# Designing a Minibinder Against a DJ-1 Family Protein

The target is a DJ-1 family protein from Bacillota.

Target sequence: MKAMILLSKNYEETEAVAVIDILRRAEIDIDVVATEGDLDTVGDHNITIRADYLLEDIKGADYDILITPGGVGGTNALRENDKVIDLLKEQYQSDSSYIASICASPRVLDKAGISQEIRGTIFPALSDQVTFKEYVADEIVVNDQDHQVITSQGPATAYYFALEIVRQLKGQEVHDQVAKALLIPNVEAAVKA

Starting binder: DEEYEELLEAAEELQEEFEENDETDYAEIFEAIFQALDDYKETGDEDYLDKAEQLYLMAKFKF

This is the structural model for those sequences.
Amino acid sequence: MKAMILLSKNYEETEAVAVIDILRRAEIDIDVVATEGDLDTVGDHNITIRADYLLEDIKGADYDILITPGGVGGTNALRENDKVIDLLKEQYQSDSSYIASICASPRVLDKAGISQEIRGTIFPALSDQVTFKEYVADEIVVNDQDHQVITSQGPATAYYFALEIVRQLKGQEVHDQVAKALLIPNVEAAVKA
Amino acid sequence: DEEYEELLEAAEELQEEFEENDETDYAEIFEAIFQALDDYKETGDEDYLDKAEQLYLMAKFKF
């Protein structure tokens, strides 16, 4: 199982790190790909991640999932990058590969013409900036299995977003083991009270 | 409406701060804040005020 996460300047650090960390705990290979010609990518709160590859050096490798983190600035940069948009369109055409986008970054899927066909969600305040076939306001993570797209709402939902990617790629048993190790049941018990 | 006036003033001050710092990525967010506030004023629908506040917090904390 191989994943790619696309980083631009001003990416949302919580979402990116949650995805990278949790997928690696699940033994999913994830390539961190910088989209702006510098491996050192500075997030919106000044956390720098050194990417594994530059986007221009990716030669159309077969990825099981492409992932976009949020951040308003990061989303704008991804939307303006024609190589990112073309890559997402190519990924979406596959019968077996996935896309996952969180927070503001479903607006990248909208630019690519993908969101108009799917059931999905987005950071709630931005819901009128994306056209979904079916906008889902009351789920923090939406997996459209018919179109192979996972979407989620924002930084607080990022753990659940990453865990749904794990469930989709590695199955329910791996998902449950990783969620337990992350203390998800403890968090849920504490807020339910 | 005191909540409306406080949010409008806060959003205008935040927009000015972003402009002083050349923060251009949030321009559309500020447009959406003011549009939501206008829609609240026209309709009285509290959902627009809640949306404006969420957008304001998104800009304030740079989501």
């Amino acid at each position: 199982m191989k994943a790619m996460i696309l980083l631009s300047k001003n990416y949302e650090e919580t979402e990116a790190v949650a995805v990278i960390d949790i997928l690696r705990r699940a033994e999913i290979d994830i390539d961190v790909v910088a989209t702006e010609g510098d491996l050192d990518t500075v997030g919106d709160h000044n956390i720098t991640i050194r990417a594994d590859y530059l986007l221009e050096d990716i030669k159309g490798a077969d990825y099981d999932i492409l992932i976009t983190p949020g951040g308003v600035g990061g989303t704008n940069a991804l939307r303006e990058n024609d190589k990112v948009i073309d890559l997402l369109k190519e990924q979406y055409q596959s019968d077996s590969s996935y896309i996952a986008s969180i927070c503001a970054s479903p607006r990248v899927l909208d630019k690519a013409g993908i969101s108009q066909e799917i059931r999905g969600t987005i950071f709630p305040a931005l819901s009128d900036q994306v056209t979904f076939k079916e906008y889902v306001a009351d789920e923090i993570v939406v997996n459209d299995q018919d179109h192979q797209v996972i979407t989620s709402q924002g930084p607080a939902t990022a753990y659940y977003f990453a865990l749904e990617i794990v469930r989709q790629l590695k199955g329910q048993e791996v998902h449950d083991q990783v969620a337990k190790a992350l203390l998800i049941p403890n968090v849920e018990a504490a807020v339910k009270a | 409406d005191e909540e409306y006036e406080e949010l409008l003033e806060a959003a205008e001050e935040l927009q000015e701060e972003f402009e002083e710092n050349d923060e251009t990525d949030y321009a559309e967010i500020f447009e959406a804040i003011f549009q939501a506030l206008d829609d609240y004023k026209e309709t009285g629908d509290e959902d627009y005020l809640d949306k404006a506040e969420q957008l304001y917090l998104m800009a304030k904390f740079k989501f």

All structures and binding effects here are computed rather than measured, so experiments could tell a different story.

## The faces of helices 2 and 3

Q: What does the binder edit M58→W do to the strength of the complex?

A: It is predicted to weaken it. M58, on helix 3, nestles against the target's hydrophobic V72, F123 and L126. With tryptophan there, the binder cannot be placed reliably, which suggests that a space suited to flexible methionine cannot take a rigid double ring. The starting sequence remains the working design.

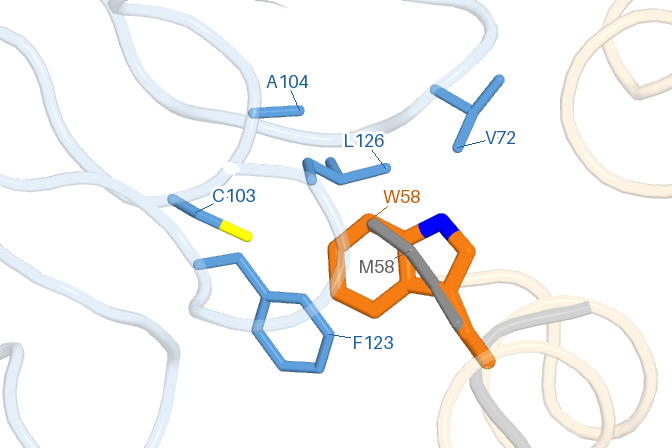
M58→W beside target V72, F123 and L126, with the old side chain gray, the new one orange and target residues blue. In every panel, a dashed line is a polar contact in that particular model; the description keeps to bonds found in a majority of the models.

Q: How does D25→A alter the interaction between binder and target?

A: The predicted interaction is diminished. On helix 2, the binder's D25 hydrogen-bonds to target N10 and N76 and rests against G73. Alanine keeps only the bond from its backbone to N76, so the loss plausibly reflects the missing carboxylate. The aspartate stays.

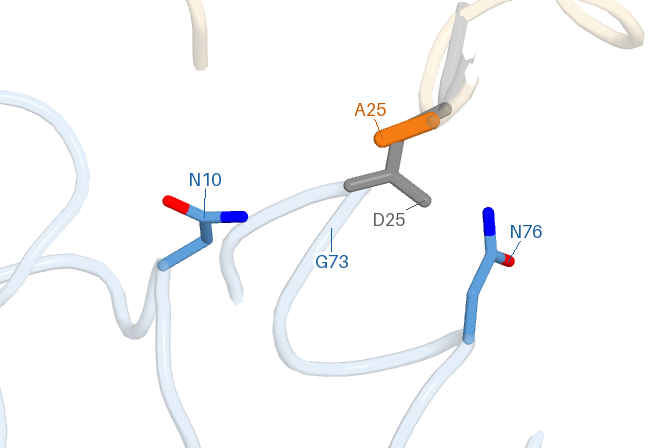
D25→A with target N10, G73 and N76.

Q: Does Q54→M reduce how well the binder holds onto the target?

A: No, the modelled hold is about the same. Q54, on binder helix 3, lies against target F123 and A125 and hydrogen-bonds to the backbone of A125. Methionine gives up that bond but keeps the packing, and its greasier chain may make up the difference. With no gain, the edit is set aside.

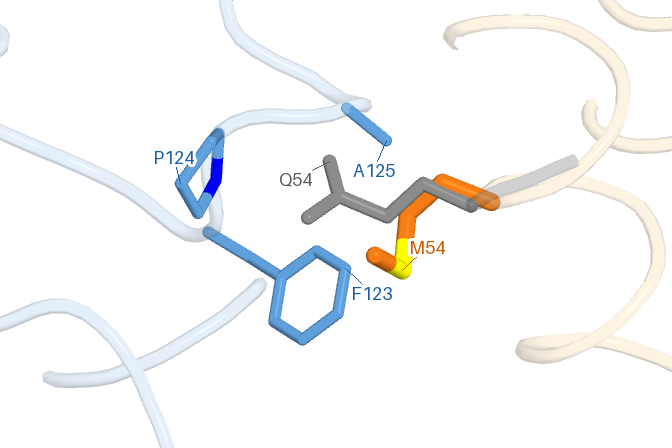
Q54→M with target F123, P124 and A125.

Q: Is D25→S likely to strengthen binding?

A: No, it is predicted to weaken it, and D25 is retained. Like alanine, serine preserves only the backbone bond to target N76. Being polar is apparently not enough: the short hydroxyl side chain replaces neither the aspartate's bonds to target N10 and N76 nor its contact with G73.

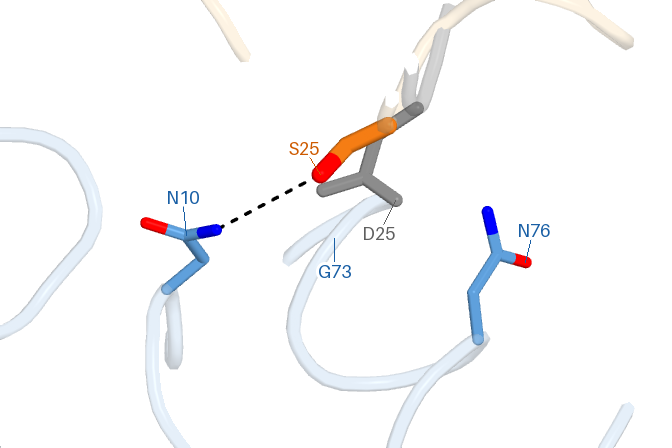
D25→S with target N10, G73 and N76.

Q: What does I29→W do to the strength of the complex?

A: It greatly weakens the modelled complex. The binder's I29, on helix 2, meets target V72, one branched hydrocarbon against another. The tryptophan variant has no dependable bound arrangement, perhaps because the large ring holds the helix away from the target. The edit is dropped.

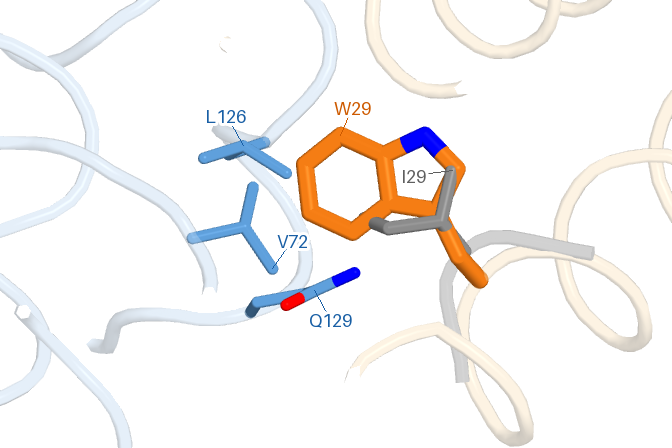
I29→W with target V72, L126 and Q129.

## The C-terminal tail and the helices beside it

Q: How do D25→E and F63→A together alter the interaction?

A: They diminish it in the prediction, and neither is kept. Glutamate retains the contact with target G73 and the backbone bond to N76, but loses the side-chain hydrogen bonds despite having the same charge. At the binder's tip, F63 sits against target F123 and P155 and bonds backbone to backbone with G71 and V72, whereas alanine merely grazes target C103. Both positions lose contacts, so neither can be blamed alone.

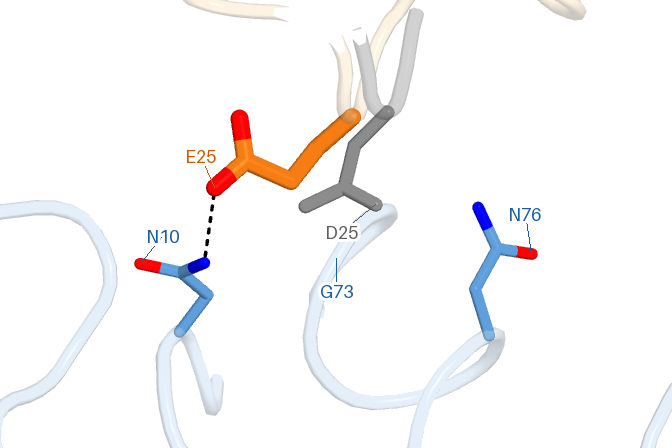
D25→E with target N10, G73 and N76.

Q: Might Q54→T loosen the binder's hold?

A: Yes, the predicted hold is reduced, so Q54 stays. Threonine still touches target F123 and A125 but lacks the bond to the A125 backbone. Methionine lacks it too, at no evident cost. Here, however, binder M58 also loses contact with target V72, hinting that a short, branched side chain changes how helix 3 sits.

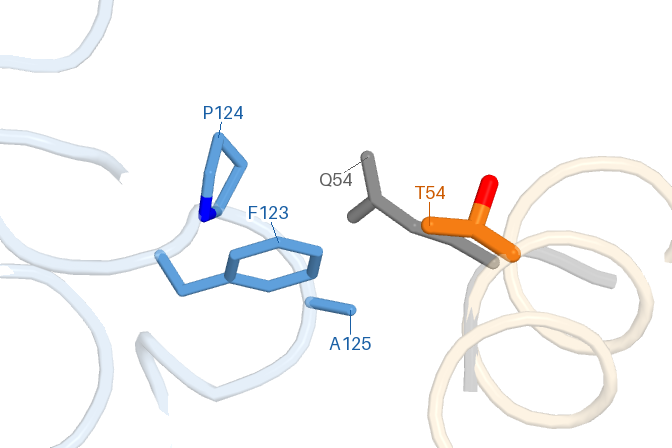
Q54→T with target F123, P124 and A125.

Q: Are Y26→Q and K62→E likely to strengthen binding?

A: No, binding is predicted to be far weaker, and both are discarded. Binder Y26, on helix 2, hydrogen-bonds to target D44 and leans on V72, while K62 in the binder's tail lies against that same D44. The variant finds no trustworthy placement. Losing the ring and bringing a negative charge near an aspartate could both hurt, but this round cannot separate them.

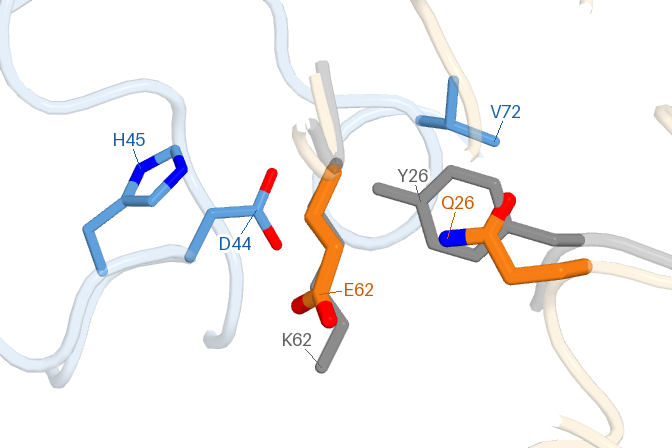
Y26→Q and K62→E with target D44, H45 and V72.

Q: What do K62→R and F63→I do to the strength of the complex?

A: They strengthen it greatly in the prediction. Arginine keeps lysine's contact with target D44 and adds a salt bridge, for which its flat guanidinium group is well shaped. Isoleucine still fits against target F123 and P155 and keeps the backbone bond to V72, though the one to G71 goes. Charge pairing and a more compact hydrophobic tip may both contribute. Both edits enter the working design.

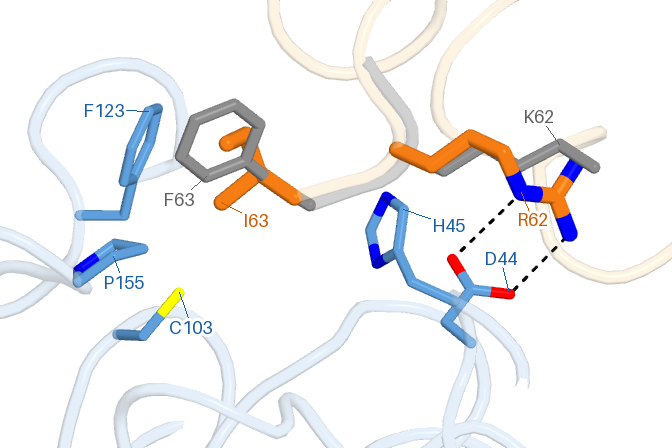
K62→R and F63→I with target D44, H45, C103, F123 and P155.

Q: With that tail in place, how does Q54→M alter the interaction?

A: The computed interaction is essentially unaltered. In this working design, glutamine touches target A125 and bonds to its backbone. Methionine touches both A125 and F123 of the target without the bond. Packing again seems to offset a lost hydrogen bond, and Q54 remains.

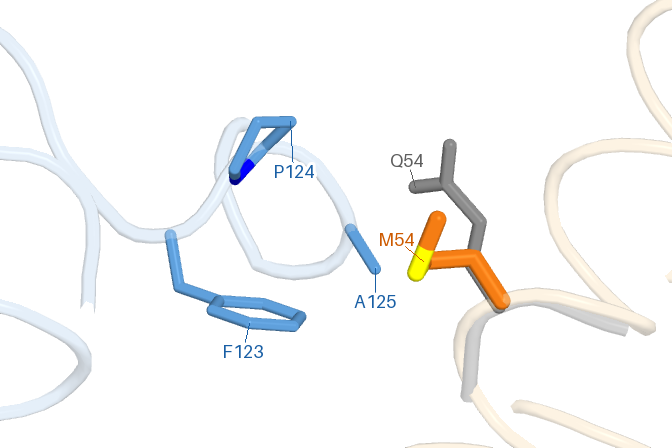
Q54→M beside target F123, P124 and A125.

## Helix 1

Q: Does Y4→R reduce how well the binder holds on?

A: No, the predicted hold is much the same. Neither tyrosine nor arginine at this helix 1 position makes lasting contact with the target, which probably explains why so large a chemical change matters so little. The working design keeps Y4.

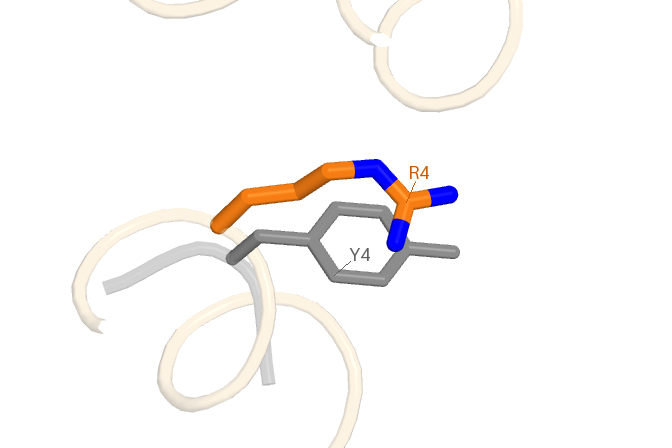
Y4→R, with no target residue near enough to be drawn.

## The tail and helix 3

Q: Are R62→Q and I63→V likely to strengthen binding?

A: No, they are expected to weaken it, and neither is adopted. Glutamine replaces the salt bridge and packing at target D44 with a hydrogen bond from an uncharged group. Valine keeps isoleucine's target partners, V72, F123 and P155, with one carbon fewer. The lost charge pair is the visible change, though a looser fit at the tip could also matter.

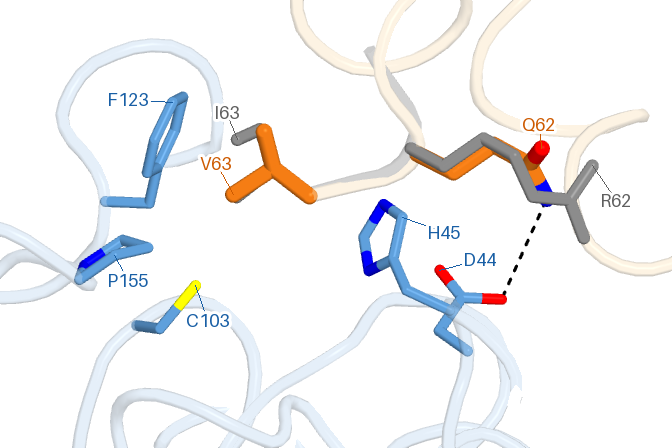
R62→Q and I63→V with target D44, H45, F123 and P155.

Q: What does Q54→Y do to the strength of the complex?

A: It weakens the modelled complex. Tyrosine loses glutamine's bond to the backbone of target A125 and only brushes that residue. Taken with methionine and threonine, this suggests that the site suits a long, flexible chain better than a ring or a short branch. Glutamine stays.

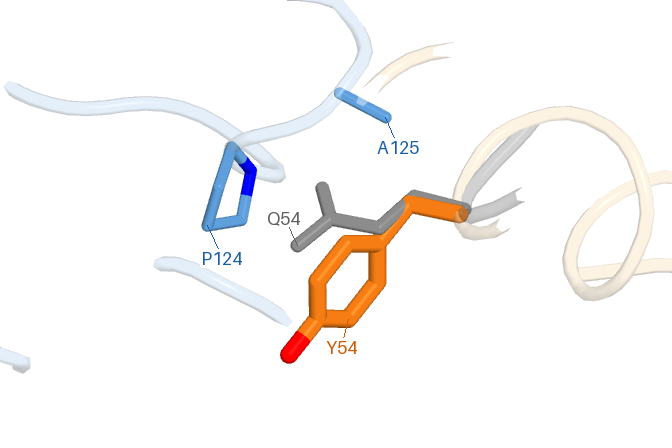
Q54→Y with target P124 and A125.

Q: How does I63→Y alter the interaction?

A: The predicted interaction is sharply diminished, so I63 is kept. Tyrosine still meets target F123 and P155, keeps the backbone bond to V72 and even restores the one to G71, so the contacts do not explain the result. Because binder R62 is unchanged, this round does show that the side chain at 63 matters in its own right.

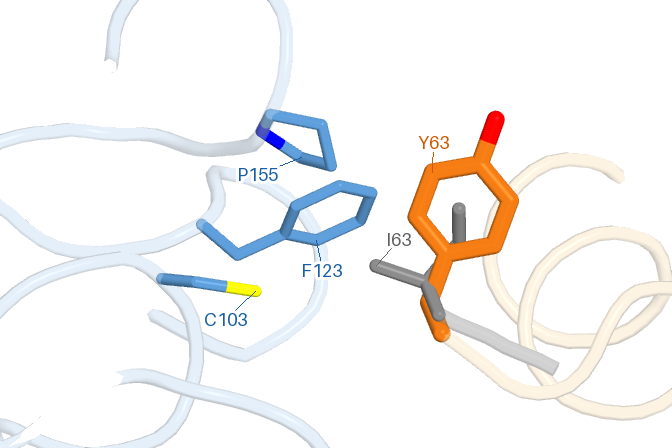
I63→Y with target C103, F123 and P155.

Q: Would I63→R reduce the binder's hold?

A: Yes, the computed hold is greatly reduced, and the edit is rejected. Isoleucine rests on target F123 and P155, but the arginine variant cannot be positioned with any certainty. A long, charged side chain is presumably a poor match for those nonpolar rings.

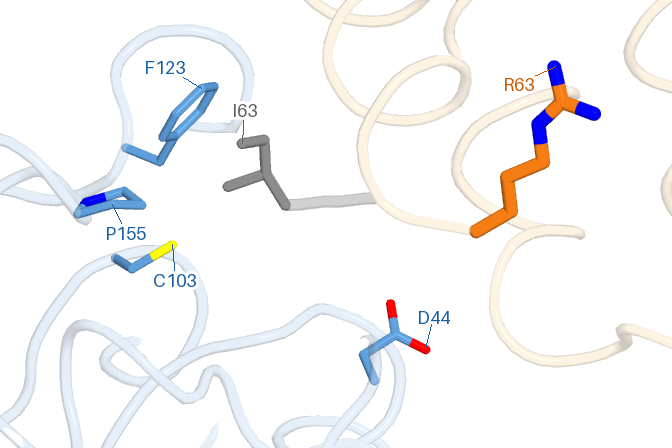
I63→R laid onto the earlier design's pose, with target D44, C103, F123 and P155.

## Helix 2, the tail and helix 3

Q: Is A32→L likely to strengthen binding?

A: Yes, stronger binding is predicted. On binder helix 2, A32 scarcely reaches target Q129, whereas leucine settles against it. The longer side chain seems to fill a gap, and even a polar residue such as glutamine offers methylene groups to pack against. L32 joins the working design.

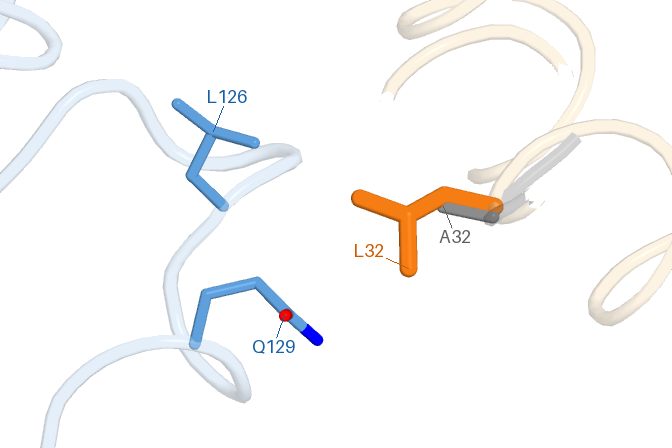
A32→L with target L126 and Q129.

Q: What do Y26→F and I63→W do to the strength of the complex?

A: They weaken it severely in the prediction, and both are dropped. Phenylalanine stays against target V72 but has no hydroxyl to bond with D44. Tryptophan keeps the backbone bond to target V72 and the contact with F123 but loses P155. Binder R62 also loses its packing and salt bridge with target D44. A bulky tip may displace the tail, or the missing hydroxyl may unsettle the contacts around D44, and this round cannot tell which.

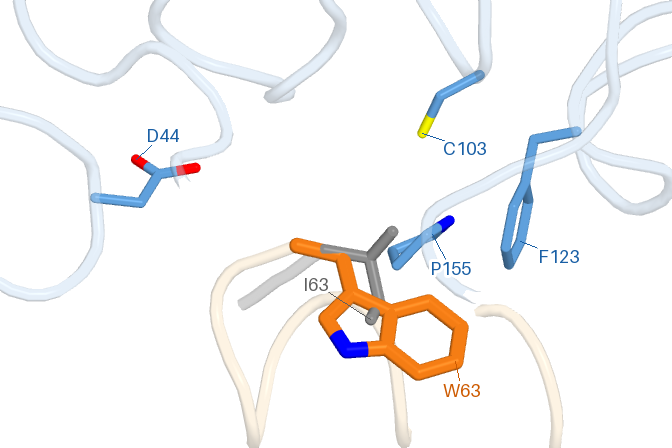
I63→W with target D44, C103, F123 and P155.

Q: How does D50→E alter the interaction?

A: It leaves the predicted interaction about where it is. Neither acid at this position on binder helix 3 engages the target consistently, and the charge is unchanged, so the extra length probably has little to act on. D50 stays.

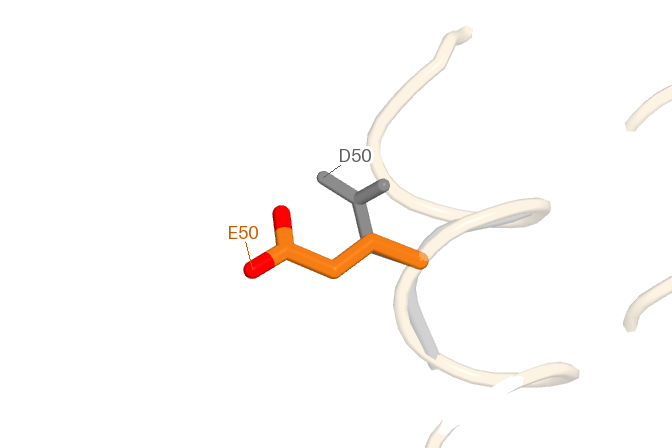
D50→E, with no target residue near enough to be drawn.

## The whole interface

The best design carries A32→L, K62→R and F63→I, and is predicted to bind far better than the starting binder.

Final binder: DEEYEELLEAAEELQEEFEENDETDYAEIFELIFQALDDYKETGDEDYLDKAEQLYLMAKFRI

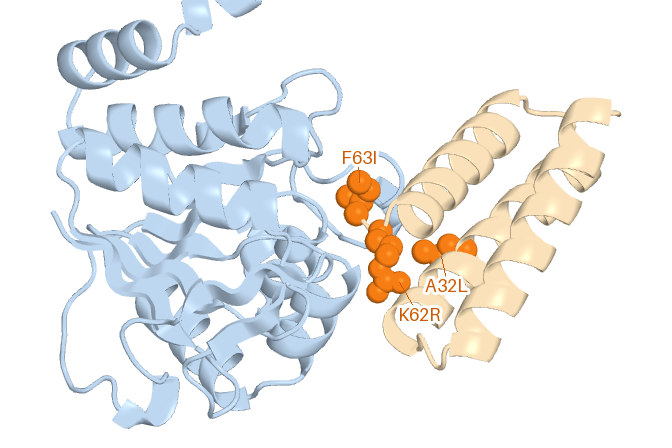
The final complex, with the target pale blue, the binder pale orange and the side chains that differ from the start as orange spheres.

What does this target want from a binder? The predictions favor a hydrophobic center of moderately sized side chains: binder I29 against target V72, binder M58 against target V72, F123 and L126, and binder I63 against target F123 and P155, its backbone bonded to V72. At binder position 32, they prefer leucine, which reaches target Q129, to alanine.

Around that center, they favor polar groups of a particular shape and reach. Aspartate at binder position 25, beside target N10 and N76, does better than alanine or serine. Target D44 takes a hydrogen bond from binder Y26 and a salt bridge from binder R62, although those positions are only ever edited alongside others. At binder position 54, glutamine and methionine serve about equally against target A125. The modelled interface also pairs binder E28, K51, L55 and the backbone of F61 with target R107, D128, A125 and H45 respectively, but no round tests their worth.

The predictions argue against tryptophan at binder positions 29 and 58, tyrosine or arginine at 63, and threonine or tyrosine at 54, as well as combinations that give up the tail's grip on target D44. They show little to gain from the edits at binder positions 4 and 50, which make no steady contact with the target.